Biochemist: The target is a nucleotidyltransferase family protein from an unclassified Salinisphaera, with this sequence: MIRADYNPYMHALIENNRRAIAELCRRHRVHRLEVFGSLLRDDFDARDSDVDLIVEFEQDAAHSFENYLALKESLEHLFERSVDLIEPRTIRNRRLRHYIEQSKSSVYDAA

The starting binder is a 126-residue nanobody: QVQLQESGGGLVQAGGSLRLSCAASGSGVSRAIMGWYRQAPGKEREFVAGITNHRSTYYADSVKGRFTISRDNAKNTVYLQMNSLKPEDTAVYYCAVELSPILARFDDPPGFSGYWGQGTQVTVSS

In silico complex, binder last:
Amino acid sequence: MIRADYNPYMHALIENNRRAIAELCRRHRVHRLEVFGSLLRDDFDARDSDVDLIVEFEQDAAHSFENYLALKESLEHLFERSVDLIEPRTIRNRRLRHYIEQSKSSVYDAA
Amino acid sequence: QVQLQESGGGLVQAGGSLRLSCAASGSGVSRAIMGWYRQAPGKEREFVAGITNHRSTYYADSVKGRFTISRDNAKNTVYLQMNSLKPEDTAVYYCAVELSPILARFDDPPGFSGYWGQGTQVTVSS
């Protein structure tokens, strides 16, 4: 079990909102949602830092730009900050991919 | 403040190609989600193609296989390559950019709550 560096603000933000996140994920047909630790920046600003999420949609929702944007906007409203909502297949930077795999944590999984 | 400049529209014969460009400038545009919408005379504006800041691409069914959206993050520019054009593609094409959904209104046009360009005319003659 490997736990990369862990941002306590990001953890609290997710845990305090877990029920609301799950409801949004169900509404927007999300199969899996994961958070990865912020890029461990010493300059993290709790008011301005993004929430970095990895999203996999159910197959029937994976082609809807409107659904993607609506989910992103709803999560940004919930967290009161920008959300970077990333689909796994678009991650091309190998160092970033490796970091994500070592640091990510489950937020929502469909049954 | 964000400014959007579309270019590349024009008149083309059916079967031809055009490439639209939209250059975005202003605060936060490097993280923007960008898209193209179009509005034909007498019709509602409709989604054409979208691309996320991580380059996930999305297309309306009517343009899949013919249109390709791409972006150059260094220039904050989105492109729409339109091949095999048909008369029904005739419309004003609008570039749109979303930056901050905290300020978004859920009653704004679907998919975008930010900035829209002035539009560029594409006319496909038979």

Where do they meet?

Structural biologist: The target offers a hydrophobic patch on a helix, formed by F65, Y68 and L69, with K72, E73 and E76 further along. Nearby are its strand residues D50, S82, D84 and I86, and E87 in a loop. The binder covers the patch with I33 in CDR1, framework F47, T52 and Y58 in CDR2, and E98 and F112 in CDR3. Its CDR2 also hydrogen-bonds to target D84 and E87.

Numbering runs sequentially along each chain, without an antibody scheme. All structures and binding effects here are predicted by computer rather than measured at the bench.

Biochemist: What happens when the binder takes I33L and H54W?

Structural biologist: That mutant ranks lower than the start. Binder I33 rests against target F65, Y68, L69 and K72, while binder H54 hydrogen-bonds to target D84 and lies against I86. The mutant has no reliable placement, so its new contacts are unknown. Tryptophan may be too broad for the histidine's space, but the altered branching of leucine could also matter.

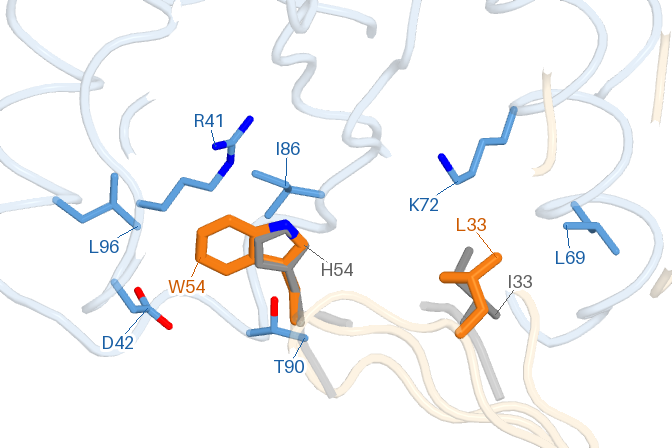
Binder H54W and I33L, with old side chains gray and new ones orange, are shown with target residues in blue, including L69, K72, I86 and T90. Throughout, dashed lines are the polar contacts of just the one model drawn; the text follows the consensus of the predictions, so the two can differ.

Biochemist: How about M34I with Y58T?

Structural biologist: The pair is predicted to be harmful. Binder M34, in CDR1, only grazes target F65, whereas binder Y58 spreads across target H63, S64, F65 and Y68 and hydrogen-bonds to E87. The new complex is uncertain, but threonine is probably too small to cover what the ring covers.

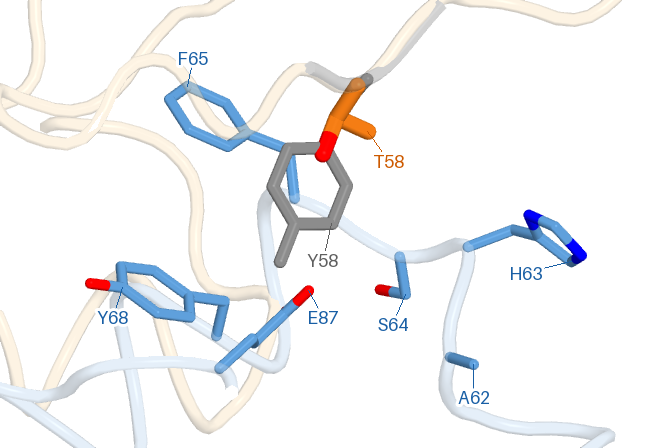
Binder Y58T is overlaid on the earlier pose beside target H63, S64, F65, Y68 and E87.

Biochemist: And S56D, P110H and G111K together?

Structural biologist: They rank lower, with no dependable binding geometry. Binder S56, in CDR2, hydrogen-bonds to target E87, so aspartate could bring two negative charges together. In CDR3, P110 just brushes target E66, and G111 brushes target L69 and E73. Replacing proline and glycine can reshape a loop, so the cause may lie there too.

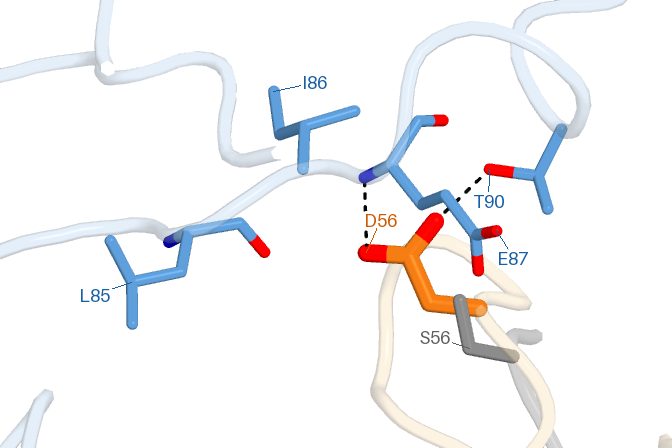
Binder S56D appears with target L85, I86, E87 and T90.

Biochemist: What do R31K and G50M do?

Structural biologist: These replacements are predicted to be harmful. Binder R31, in CDR1, forms a salt bridge with target D50, and binder G50, in CDR2, sits at the edge of target F65. Lysine keeps the charge with less reach, while methionine adds bulk where there is no side chain. Crowding is a plausible cause, though the mutant's position is too uncertain to show it.

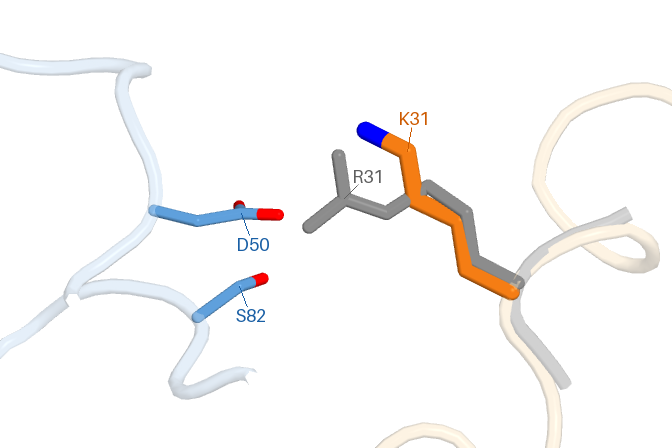
Binder R31K is superimposed on the earlier pose near target D50 and S82.

Biochemist: Suppose the replacements are T52S, H54V and A104T.

Structural biologist: The result ranks below the start and lacks a trustworthy pose. Serine removes a methyl group from binder T52, which leans on target Y68, and valine cannot make the histidine's side-chain hydrogen bond to target D84. Binder A104, in CDR3, has no consistent contact, so the CDR2 changes are the likelier explanation.

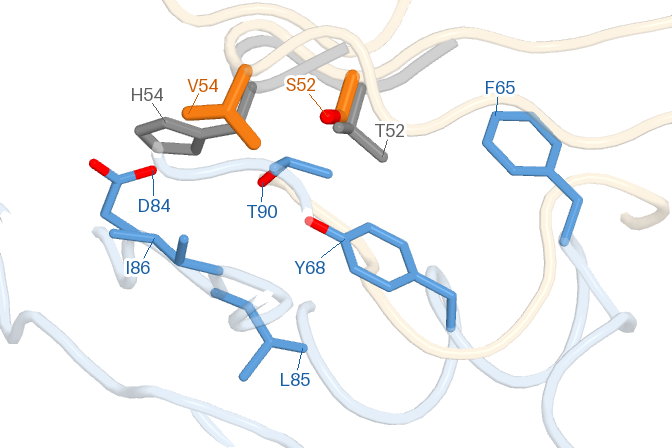
Binder H54V and T52S are set on the earlier pose with target F65, Y68, D84 and I86.

Biochemist: What about R31Y and N53G?

Structural biologist: This mutant also ranks lower, and it cannot be placed with confidence. Tyrosine lacks the charge for the salt bridge to target D50, and glycine removes the CDR2 asparagine that hydrogen-bonds to target D84. Glycine may also loosen that loop, but these effects cannot be separated here.

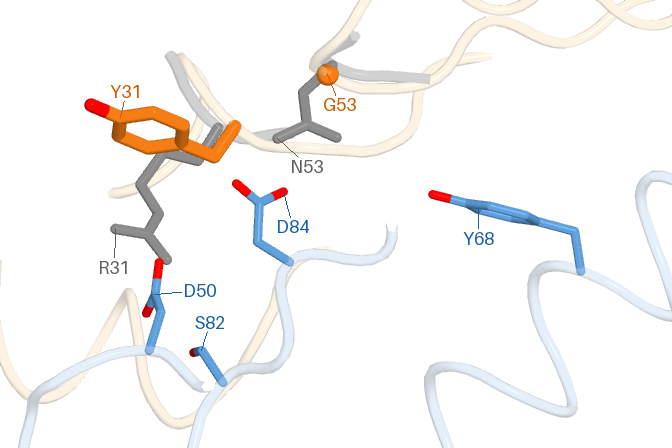
Binder R31Y and N53G are overlaid on the earlier pose near target D50, Y68, S82 and D84.

Biochemist: How do G50F and S56H fare?

Structural biologist: Together they are predicted to be harmful. One ring replaces the glycine beside target F65, and another replaces the serine bonded to target E87. No clear bound arrangement emerges, and my inference is that one or both positions lack room.

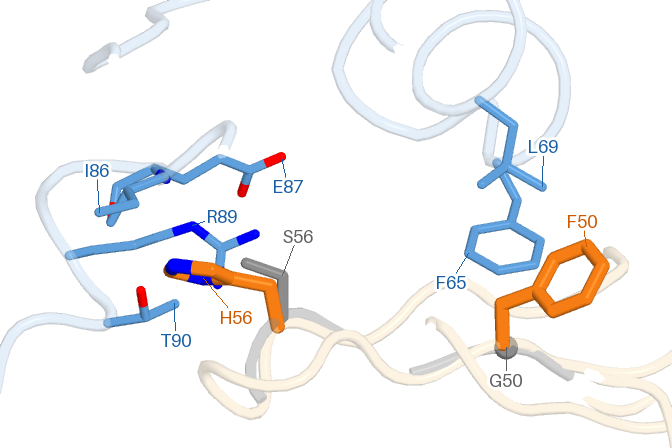
Binder S56H and G50F are drawn on the earlier pose with target F65, L69, E87 and T90.

Biochemist: And M34Y with S56A?

Structural biologist: This pair ranks higher and becomes the best design so far, so both replacements carry forward. Binder Y34 only skims target F65, as methionine does. Binder A56 gives up the hydrogen bond and lightly touches target E87, R89 and T90. The contacts do not explain the gain, though they suggest that the serine's bond is dispensable.

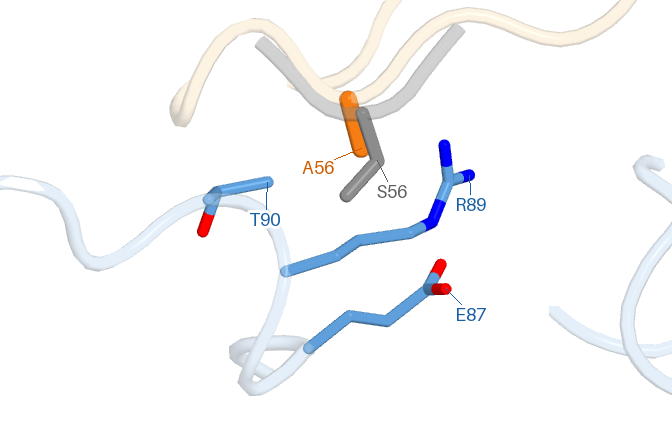
Binder S56A is shown beside target E87, R89 and T90.

Biochemist: On that background, what do Y58E and L103F give?

Structural biologist: A mutant that ranks far lower, with no reliable pose. Glutamate removes the ring that covers target H63, S64, F65 and Y68, and would put a negative charge near target E87. Binder L103, in CDR3, makes no lasting contact, which points to position 58 as the likelier cause.

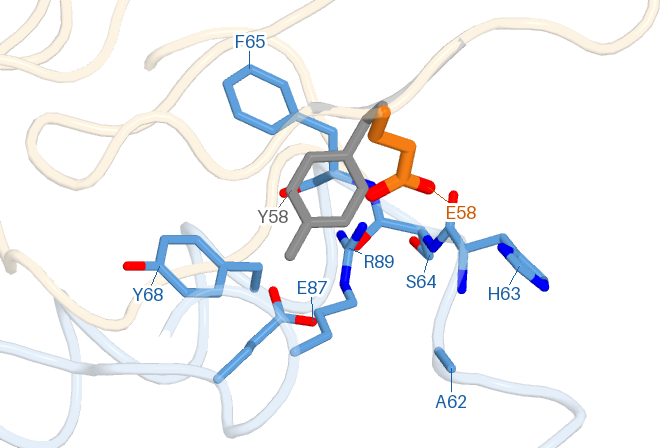
Binder Y58E is superimposed on the earlier pose among target H63, F65, Y68 and E87.

Biochemist: What of R31Y, S100K and I102Q?

Structural biologist: They are predicted to be harmless, ranking about level with the best design so far, which is kept. Binder Y31 loses the salt bridge to target D50, but K100 in CDR3 forms its own, and rests against target S82 where serine makes a hydrogen bond. Binder Q102 loses the isoleucine's packing against target E80 and R81. Elsewhere, binder P101 gains contact with target S82, while binder I33 and E98 lose target Y68 and L69, respectively. The gains may offset the losses, with D50 finding its partner in a different loop.

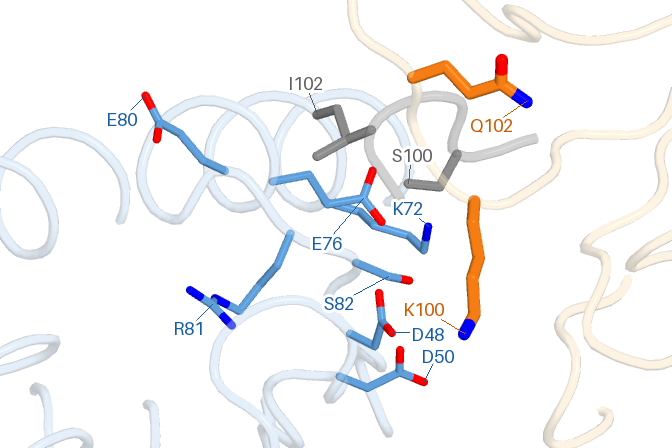
Binder S100K and I102Q appear with target D50, E80, R81 and S82.

Biochemist: How does a mutant with R31P, Y58I and P110L compare?

Structural biologist: It ranks far lower, and its placement is unresolved. Proline cannot form the salt bridge to target D50 and may distort CDR1. Isoleucine is hydrophobic, but lacks the flat face that tyrosine lays across target H63, S64 and F65. Binder P110 has no regular contact here, so any effect there is probably indirect.

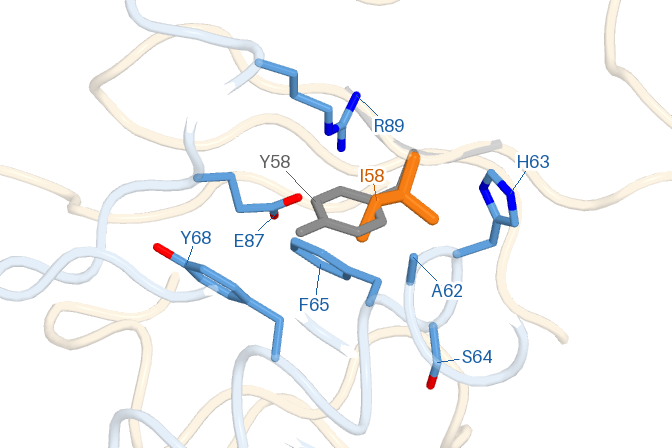
Binder Y58I is set on the earlier pose beside target H63, S64, F65 and Y68.

Biochemist: What happens with I33D, Y58F and E98F?

Structural biologist: The combination is predicted to be helpful, and all three enter the best design so far. Binder D33 still lies against target F65, Y68 and L69, and adds a hydrogen bond to Y68 and a salt bridge with K72. Those partners may let a charge sit comfortably beside a hydrophobic patch. Binder F98 contacts both target F65 and L69, where glutamate packs only against L69, and it removes a negative charge from a loop facing an acidic stretch of helix.

Binder F58 keeps target H63, S64 and F65, but loses the Y68 contact and the E87 hydrogen bond. The bond from binder N53 to target D84 also goes. No single replacement can be given the credit.

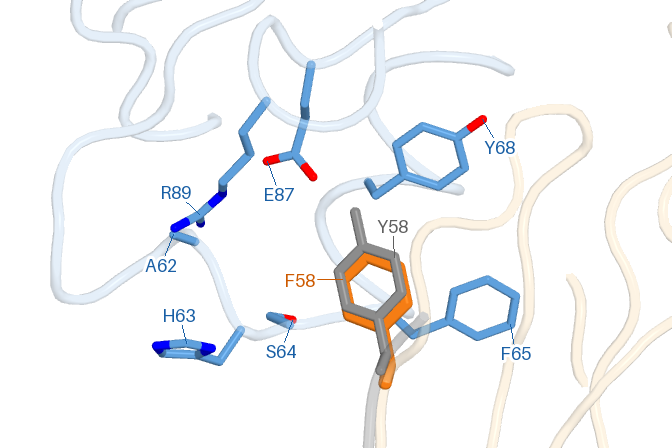
Binder Y58F is shown with target H63, S64, F65, Y68 and E87.

Biochemist: From there, what about A56V and L99Y?

Structural biologist: They are predicted to be very harmful. Binder A56 lightly touches target E87 and T90, and L99 in CDR3 grazes target E76. Such faint contacts do not explain so large a drop, and the mutant has no dependable pose. Both side chains grow, so crowding or a change in loop shape is possible.

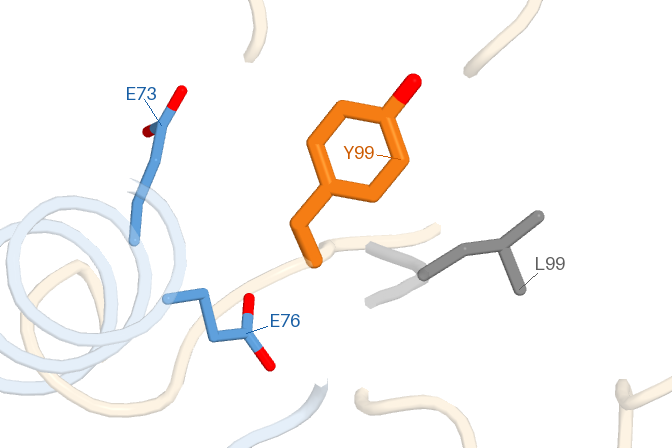
Binder L99Y is overlaid on the earlier pose near target E73 and E76.

Biochemist: And D33T with H54T?

Structural biologist: That mutant ranks far lower, and the binder shifts on the target. Binder T33 merely brushes target K72, losing the aspartate's salt bridge, its hydrogen bond to Y68 and its packing against the patch. Binder T54 keeps neither target D84 nor I86. Weakening the hold on both helix and strand probably accounts for the shift.

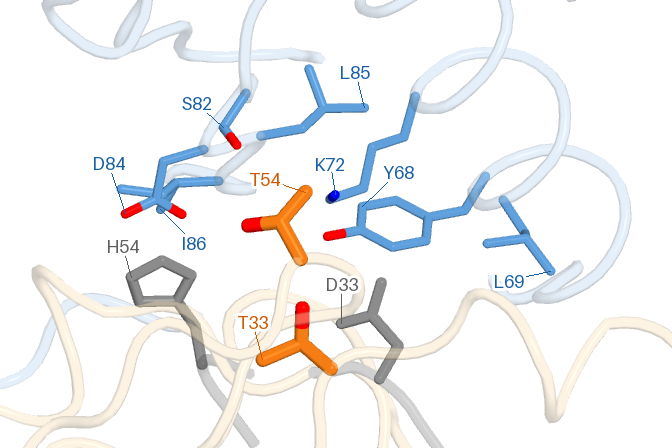
Binder D33T and H54T appear with target Y68, L69, K72, D84 and I86.

Biochemist: What do H54R and F58Y do?

Structural biologist: They are predicted to be harmless, leaving the ranking about unchanged, and are not carried forward. Binder R54 turns the hydrogen bond to target D84 into a salt bridge and still lies against I86. Binder Y58 recovers target Y68 and the hydrogen bond to E87, and binder N53 bonds to target D84 again. The extra polar contacts bring no clear gain, perhaps because polar groups must shed water to make them.

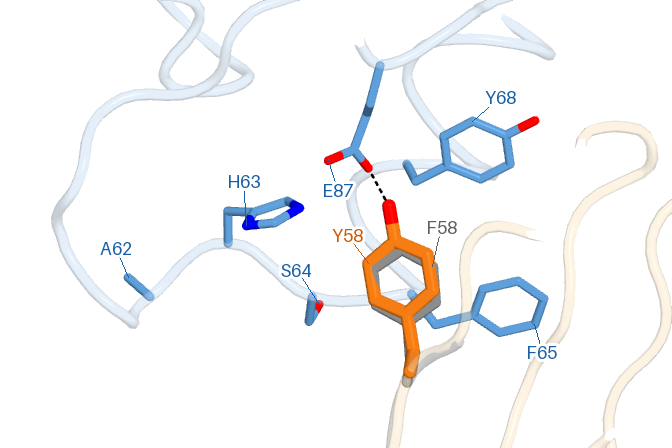
Binder F58Y is drawn among target H63, S64, F65, Y68 and E87.

Biochemist: How about P101A and L103I?

Structural biologist: This mutant ranks higher and takes over as the best design so far. Binder A101, in CDR3, keeps the proline's packing against target E76 and adds a backbone hydrogen bond to it. Alanine has the backbone NH that proline lacks, which could explain the gain. Position 103 has no steady contact before or after, though isoleucine might influence the loop.

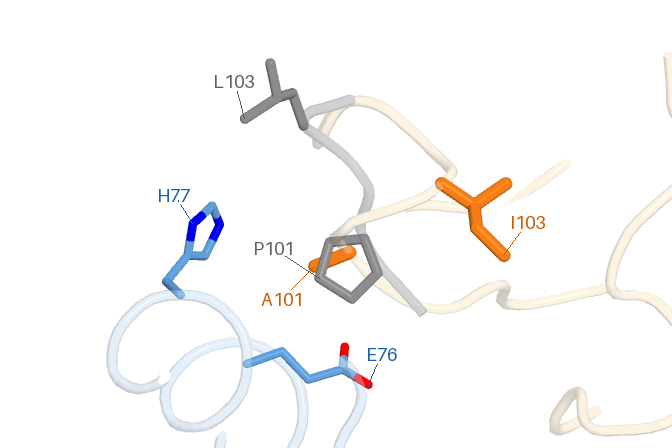
Binder P101A and L103I are shown with target E76 and H77.

Biochemist: What is the effect of D108G and S113G?

Structural biologist: The pair is predicted to be very harmful, leaving the complex ill-defined. In CDR3, binder D108 has no consistent target contact, and S113 only skims target E73 in this design, so the contacts offer little explanation. Two more glycines may make this long loop too flexible.

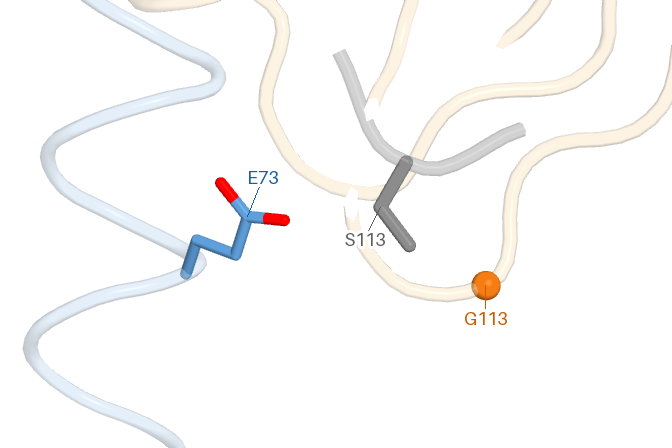
Binder S113G is superimposed on the earlier pose beside target E73.

Biochemist: And G50Y with H54S?

Structural biologist: They rank far lower, without a credible pose. Tyrosine puts bulk where glycine sits close to target F65, and serine is probably too short to replace the histidine against target D84 and I86. Either could be responsible.

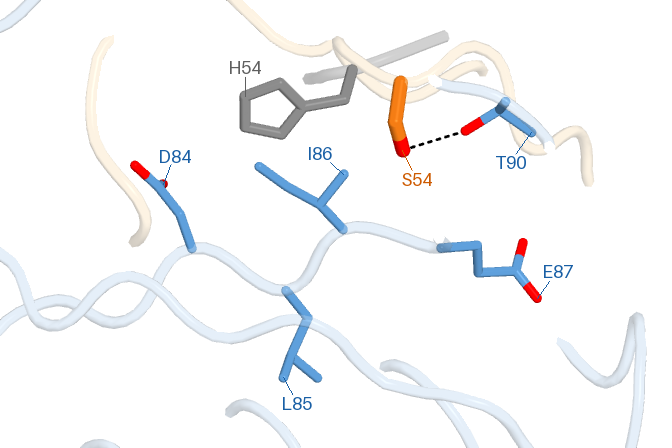
Binder H54S appears with target D84, L85, I86, E87 and T90.

Biochemist: Which design is best overall?

Structural biologist: The one carrying I33D, M34Y, S56A, Y58F, E98F, P101A and L103I. It ranks far higher than the start, and its interface is predicted with confidence. Its sequence is: QVQLQESGGGLVQAGGSLRLSCAASGSGVSRADYGWYRQAPGKEREFVAGITNHRATFYADSVKGRFTISRDNAKNTVYLQMNSLKPEDTAVYYCAVFLSAIIARFDDPPGFSGYWGQGTQVTVSS

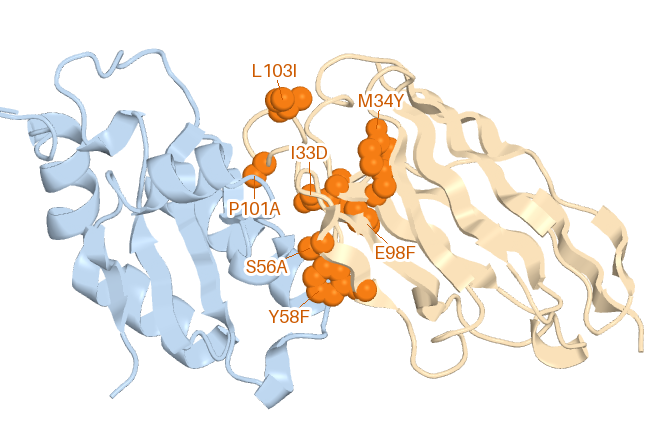
The whole final complex shows the target in pale blue and the binder in pale orange, with side chains that differ from the start as orange spheres.

Biochemist: So what does this target want from a binder?

Structural biologist: The predictions favor aromatic cover for the target's F65, Y68 and L69 patch, supplied by binder F47, F58 and F98, with T52 alongside. Tyrosine also appears acceptable at 58. They favor aspartate at binder 33 to meet target Y68 and K72, and histidine or arginine at binder 54 to engage target D84 while lying against I86.

Around that core, target D50 pairs with a positive side chain, either binder R31 or a lysine at 100. In the best design, binder S100 hydrogen-bonds to target E76 and S82, binder A101 offers its backbone to target E76, and binder I102 rests against target E80 and R81.

The predictions disfavor bulk at binder 50, anything larger than alanine or serine at 56, nonaromatic residues at 58, short side chains or tryptophan at 54, and glycines at 108 and 113. Since every mutant combines replacements, these preferences are inferred from patterns rather than isolated effects.